# Reading a nanobody's interface with an SCP domain

Our target is an SCP domain-containing protein from Actinomycetes: MNSQRSKAGCRAVRANSALQTAAQRHSADMAAKDYFSHTSKDGRTFADRIRAAGYRGSTIGENIAAGQSTASAVMRSWMASSGHRANILNCSFTALGVGHATGGSYGHYWTQDFGG

Our starting binder is a nanobody: EVKLVESGGGLVQPGGSLRLSCAASGGTFSTDIMGWYRQTPGKQRDLVADIGSVGDTDYGDSVKGRFTISRDNTKNTVYLQMNSLKPEDTAVYYCARYAVVMYGGSARARMYWGQGTQVTVSS

The site has a charged side, around the target's R44, D48, R51 and R56, which the binder's CDR1 and CDR2 loops face. CDR3 covers the target's hydrophobic F46 and I60, pairs backbone to backbone with the S58–E62 strand, and reaches H38 and H84.

Every structure and binding change here is computed, not measured. Numbering runs sequentially along each chain, without an antibody scheme. We compare each mutant with the best design so far, the reference.

## V54→E

V54→E brings a predicted decline in affinity from the reference. This CDR2 valine rests against the target's G43 and R44, whereas glutamate keeps only G43. You might expect an acid to pair with that arginine, but no salt bridge appears, so the substitution seems to give up packing for nothing.

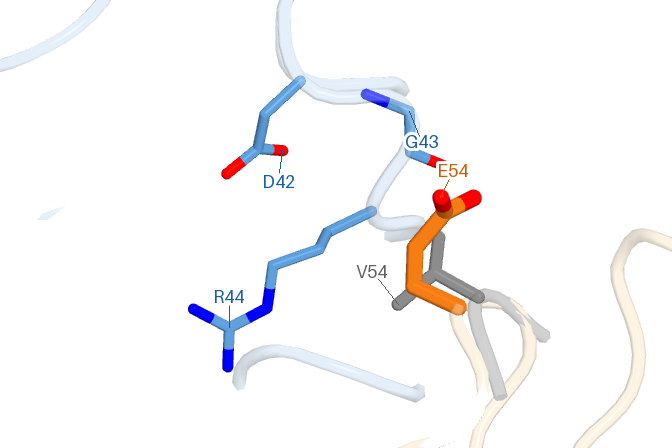
V54→E, with the old side chain in gray, the new in orange, and the target's D42, G43 and R44 in blue. In every panel, a dashed line is a polar contact in that particular model; some don't hold up in repeat predictions, and the text doesn't count them.

## Y103→M/R110→L

Here's my read on Y103→M/R110→L: probably no real difference in predicted affinity, so the reference stays. In CDR3, neither residue at 103 holds a lasting contact, and leucine at 110 lies against the target's T59 as arginine does. That contact apparently needs no positive charge.

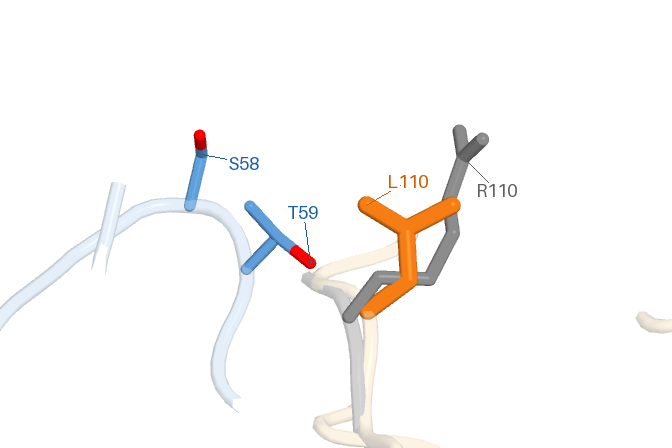
R110→L beside the target's S58 and T59.

## S53→Y/V54→S

Per the model, S53→Y/V54→S probably impairs recognition severely. In the reference's CDR2, S53 hydrogen-bonds to the target's D48, and V54 touches G43 and R44. The mutant cannot be placed reliably, so crowding by tyrosine and lost valine packing are only possible explanations.

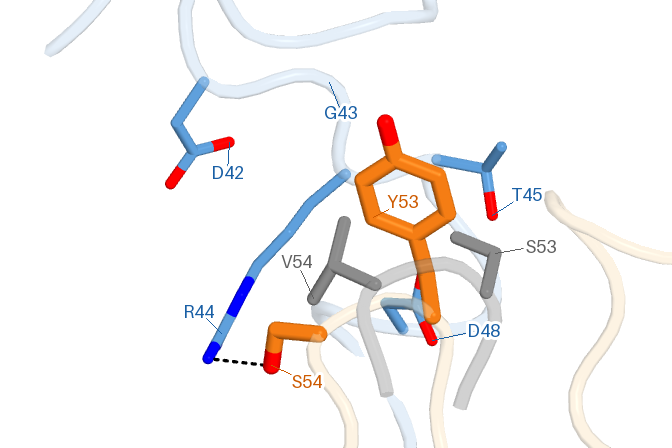
S53→Y/V54→S near the target's G43, R44, T45 and D48.

## Y103→L

Relative to the reference, Y103→L makes the predicted interaction neither stronger nor weaker, and we leave it behind. Neither side chain steadily engages the target. With methionine also tolerated, this CDR3 position seems to contribute little.

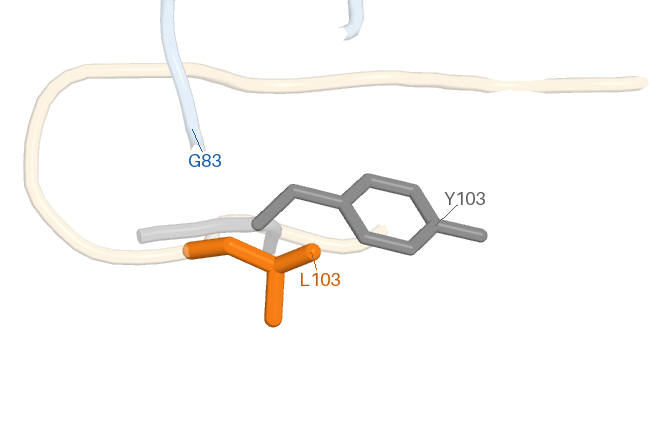
Y103→L with the target's G83.

## I33→Y/Y98→W

For I33→Y/Y98→W, predicted affinity declines steeply. CDR1's I33 normally sits against the target's A47, D48 and R51, while CDR3's Y98 touches I60 and hydrogen-bonds to the G57 backbone. Both replacements are larger and may not fit, but there is no trustworthy bound arrangement to check, and we cannot blame either alone.

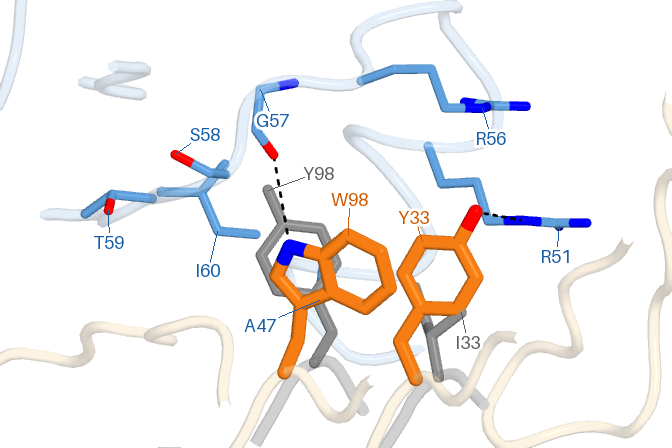
I33→Y/Y98→W amid the target's A47, R51, G57 and I60.

## R108→I

My read on R108→I is a probable gain in predicted affinity. This CDR3 arginine only grazes the target, around F46, I60, G61, N87 and N90. Isoleucine settles against the target's T59 and F93, and the binder's S106 picks up contact with G83. A compact hydrophobic side chain plausibly suits that aromatic neighbor better than a long, charged one. This mutant becomes the reference.

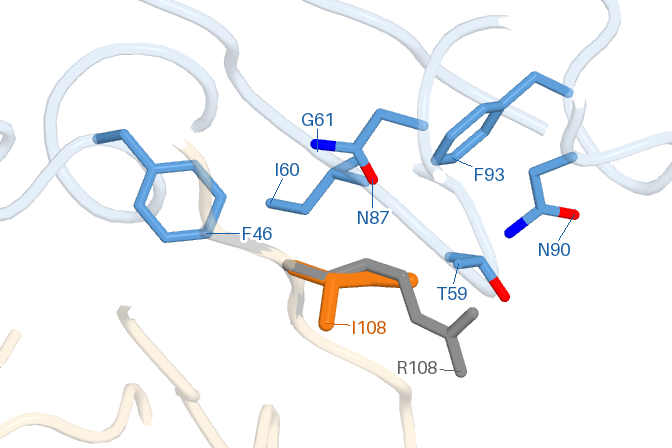
R108→I among target residues including T59, I60, N90 and F93.

## T31→V/G104→R

Per the model, T31→V/G104→R probably enhances recognition. Position 31 in CDR1 skims the target's T45 before and after, while 104 in CDR3 trades a glancing contact with H38 for one with H84. The binder's M102 also gains contact with the target's F46. The loop may settle differently, but the contacts explain little, and neither substitution gets sole credit. We carry both forward.

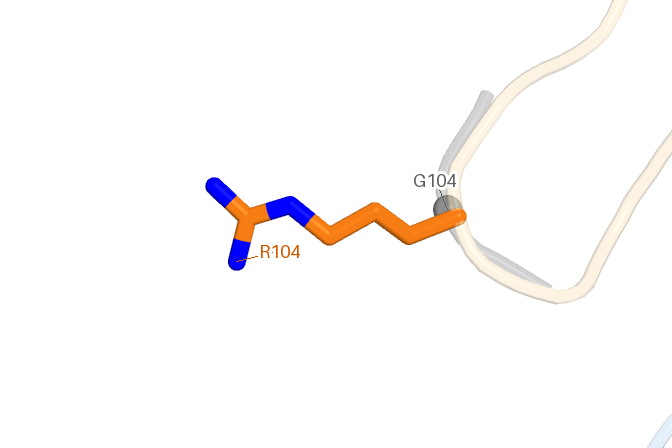
G104→R, with no target residue near enough to draw.

## M102→L/A107→N

Relative to the reference, M102→L/A107→N makes the predicted interaction much weaker. In CDR3, M102 lies across the target's H38, T45 and F46, and leucine holds none of them steadily. A107 nestles against H38 and F46, its backbone bonding to E62 and N87. Asparagine adds a hydrogen bond to H38 but loses the one to N87, and neighboring backbone bonds to the target's I64 and H38 disappear. Perhaps the extra bulk displaces the loop.

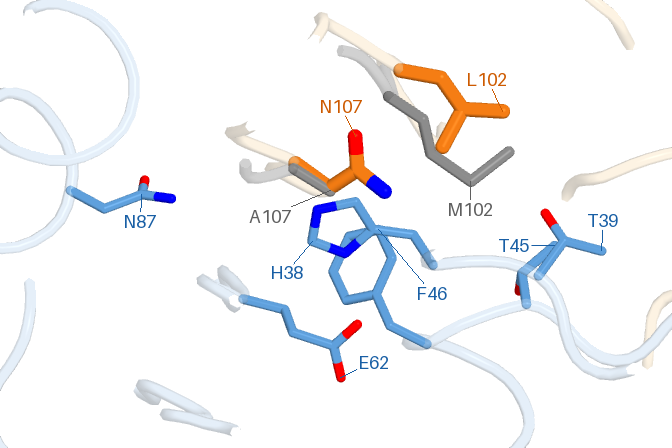
M102→L/A107→N around the target's H38, T45, F46, E62 and N87.

## M102→L/G105→Q

With M102→L/G105→Q, computed affinity declines. Leucine now retains the target's H38 and F46 but misses T45. Glutamine preserves glycine's backbone bonds and adds packing against the target's F36, I64 and H84, while the binder's V100 loses F46. The added contacts may not repay a poorer fit around F46, though the two effects cannot be separated.

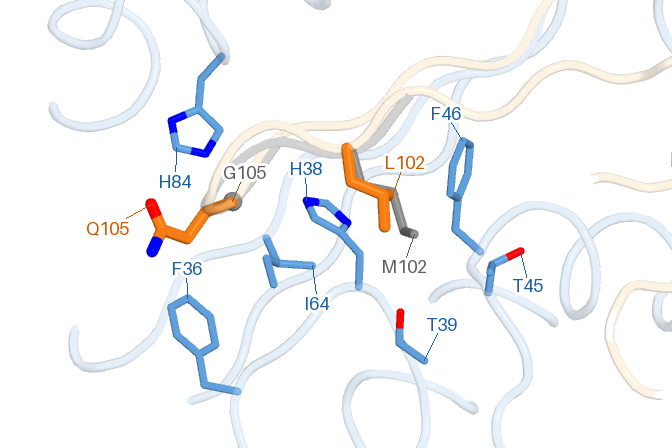
M102→L/G105→Q with the target's F36, H38, T45, F46, I64 and H84.

## I33→L

Here's my read on I33→L: probably a loss in modelled affinity. Both isomers touch A47, D48 and R51 on the target's helix, so the contacts don't explain it. Isoleucine's branching close to the backbone may simply fit better.

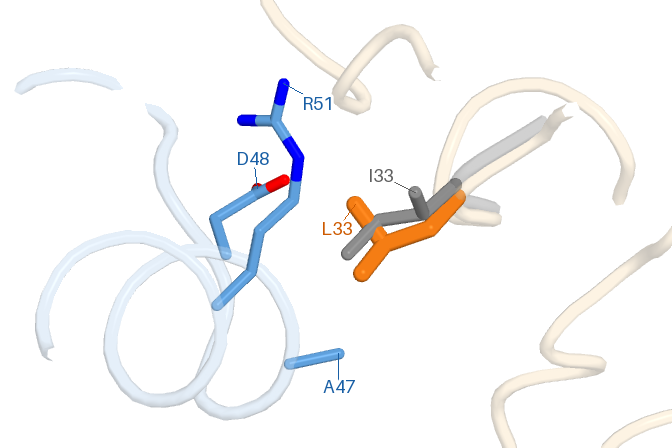
I33→L against the target's A47, D48 and R51.

## S53→I/V101→I

According to the model, S53→I/V101→I probably impairs recognition greatly. Isoleucine at 53 presses against the target's R44 and D48 and keeps the backbone bond to D48, but has no hydroxyl for the side-chain bond. The neighboring V54 also loses the target's G43. CDR3's position 101 makes no stable contact either way, so I suspect 53, although this pair cannot prove it.

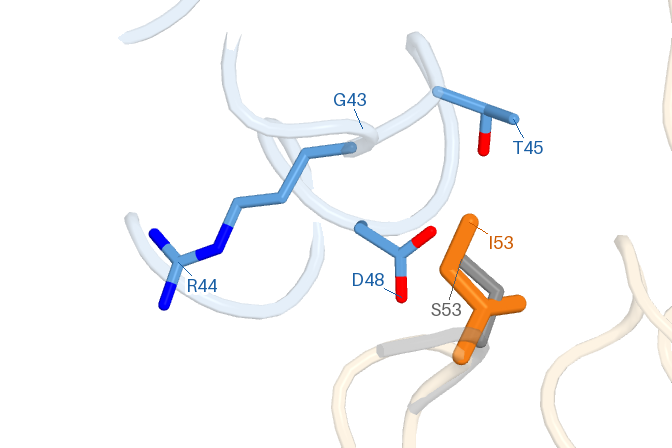
S53→I beside the target's G43, R44, T45 and D48.

## G52→Q/A107→N

Compared with the reference, G52→Q/A107→N makes the computed interaction far weaker. CDR2's G52 only brushes the target's D48 and R51, whereas glutamine hydrogen-bonds to R44 and the D48 backbone. Meanwhile, asparagine at 107 loses alanine's backbone bonds to the target's E62 and N87 and scarcely reaches F46. Contacts shift across all three loops, suggesting that enlarging these small residues disturbs the overall fit.

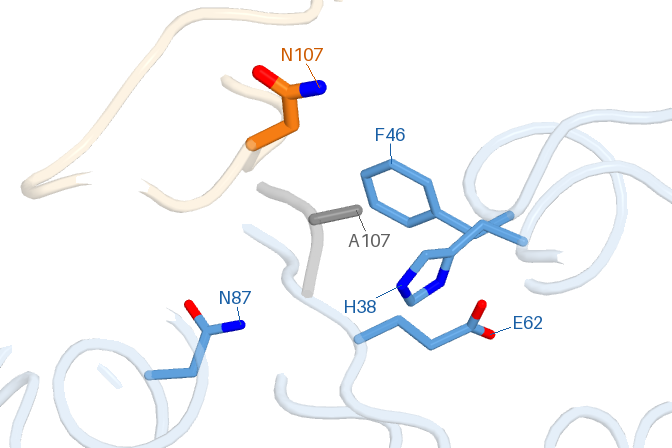
A107→N near the target's H38, F46, E62 and N87.

## S53→N

The affinity prediction for S53→N is a decline. Asparagine gives up serine's hydrogen bonds to the target's D48 and bonds instead to the backbone of G43 and T45. Polarity alone seems insufficient: serine's short hydroxyl side chain probably has the reach that suits this carboxylate.

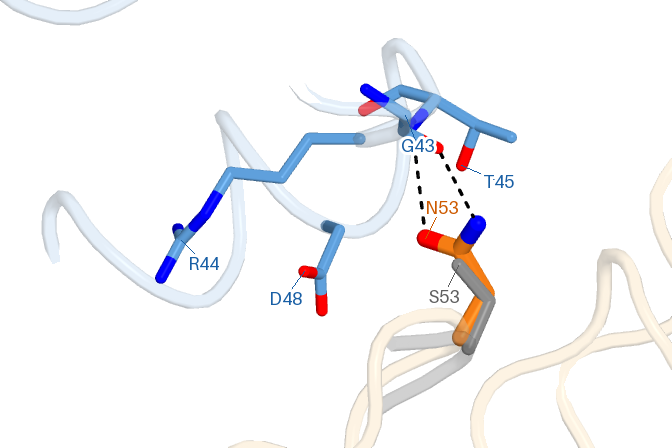
S53→N with the target's G43, R44, T45 and D48.

## G52→R/S53→Y

I read G52→R/S53→Y as probably a large loss in predicted affinity. Bulky side chains replace the small CDR2 pair facing the target's D48. Arginine could in principle pair with that acid, but the model finds no dependable placement for this mutant. Crowding is a reasonable guess.

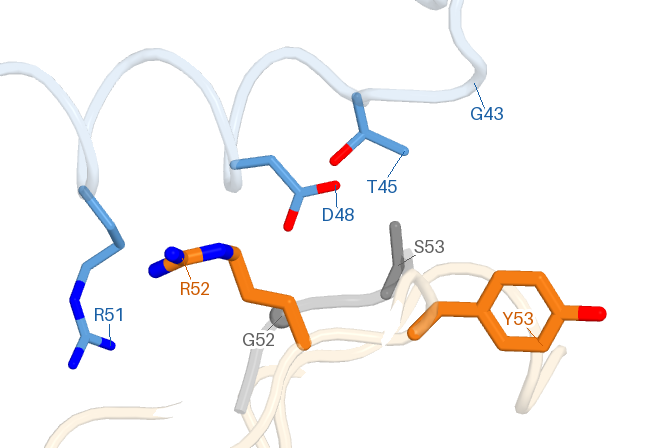
G52→R/S53→Y near the target's G43, T45, D48 and R51.

## M102→H/A107→H

Per the model, M102→H/A107→H probably impairs recognition sharply. Histidine at 102 loses methionine's hold on the target's H38, T45 and F46. Histidine at 107 keeps alanine's contacts and adds a hydrogen bond to H38, yet the binder's G105 and S106 lose backbone bonds to I64 and H38, respectively. Again, a new polar contact seems a poor trade for the loop's existing fit.

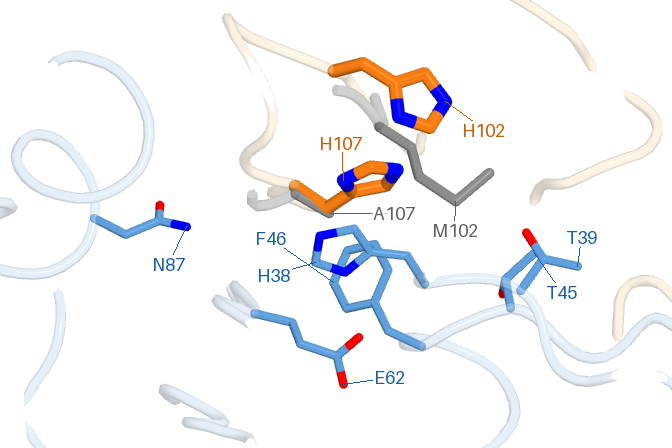
M102→H/A107→H around the target's H38, T45, F46, E62 and N87.

## Y98→L

Relative to the reference, Y98→L makes the predicted interaction stronger. Leucine keeps contact with the target's I60 but gives up tyrosine's packing and hydrogen bond at G57, and the binder's I33 loses D48. Those losses don't explain a gain; perhaps a smaller aliphatic residue sits more easily beside I60. We carry it forward.

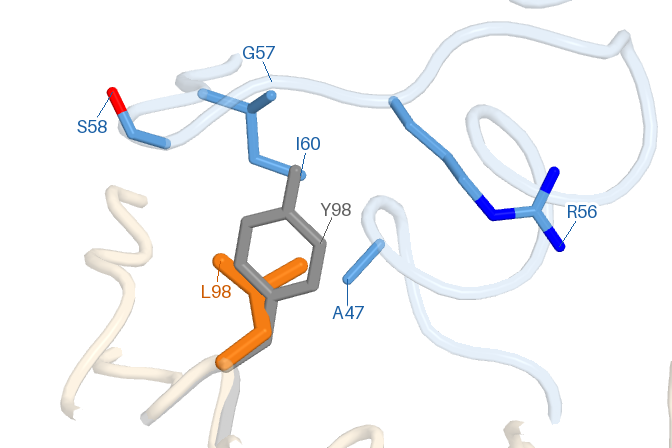
Y98→L beside the target's A47, G57, S58 and I60.

## S106→P

S106→P brings a predicted decline in affinity. Proline keeps this CDR3 position against the target's G83 and H84 but loses the backbone hydrogen bond to H38. The binder's M102 also comes away from H38, T45 and F46. Proline lacks an amide hydrogen and restricts the backbone, so it may reshape the loop. We keep serine.

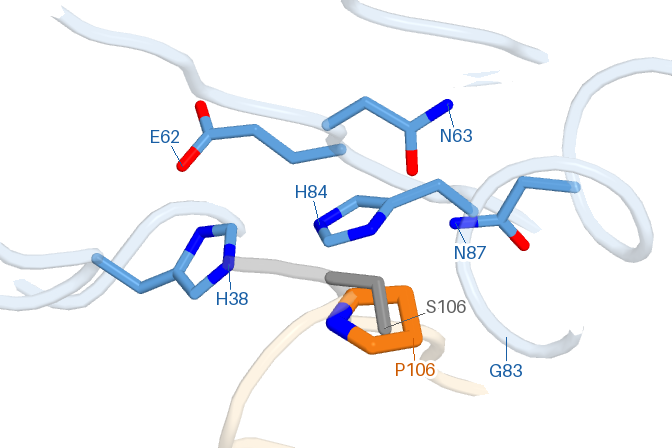
S106→P among the target's H38, G83, H84 and N87.

## T31→V/Y98→L/G104→R/R108→I

The best design combines these substitutions and is predicted to bind far better than the start: EVKLVESGGGLVQPGGSLRLSCAASGGTFSVDIMGWYRQTPGKQRDLVADIGSVGDTDYGDSVKGRFTISRDNTKNTVYLQMNSLKPEDTAVYYCARLAVVMYRGSAIARMYWGQGTQVTVSS

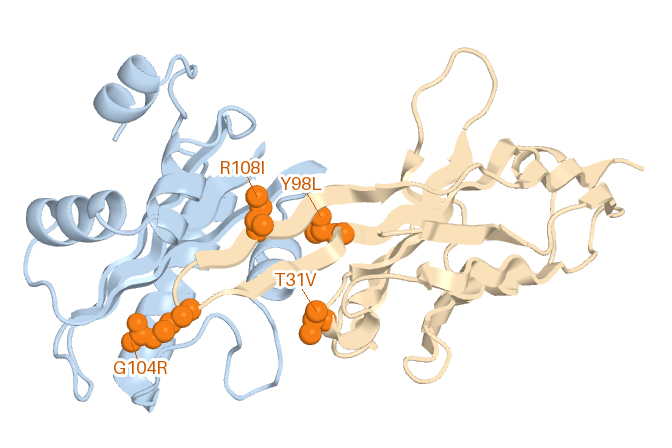
The whole complex, with the target in pale blue, the binder in pale orange and the substituted side chains as orange spheres.

So what does this target want? On its charged side, the predictions favor a binder with isoleucine at 33 against the helix, serine at 53 bonding to D48, and valine at 54 against G43 and R44. The binder's D50, D56 and D58 form salt bridges with the target's arginines, although no mutant tests them.

In CDR3, the predictions favor moderately sized hydrophobic side chains: L98 against the target's I60, M102 across H38, T45 and F46, and I108 against T59 and F93. They also favor keeping the binder's small G105, S106 and A107, whose backbone bonds, with those of A109 and M111, fasten the loop along the target's strand and nearby histidines. The binder's V31 and R104 are supported only as a pair, while 103 and 110 tolerate the replacements tried.

The predictions argue against an acid at 54, proline at 106 and losing the hydroxyl at 53. Extra bulk at 33, 52, 98, 105 or 107 also looks risky, though that evidence comes from paired substitutions. Above all, they favor preserving the loops' close fit over adding a side-chain hydrogen bond at its expense.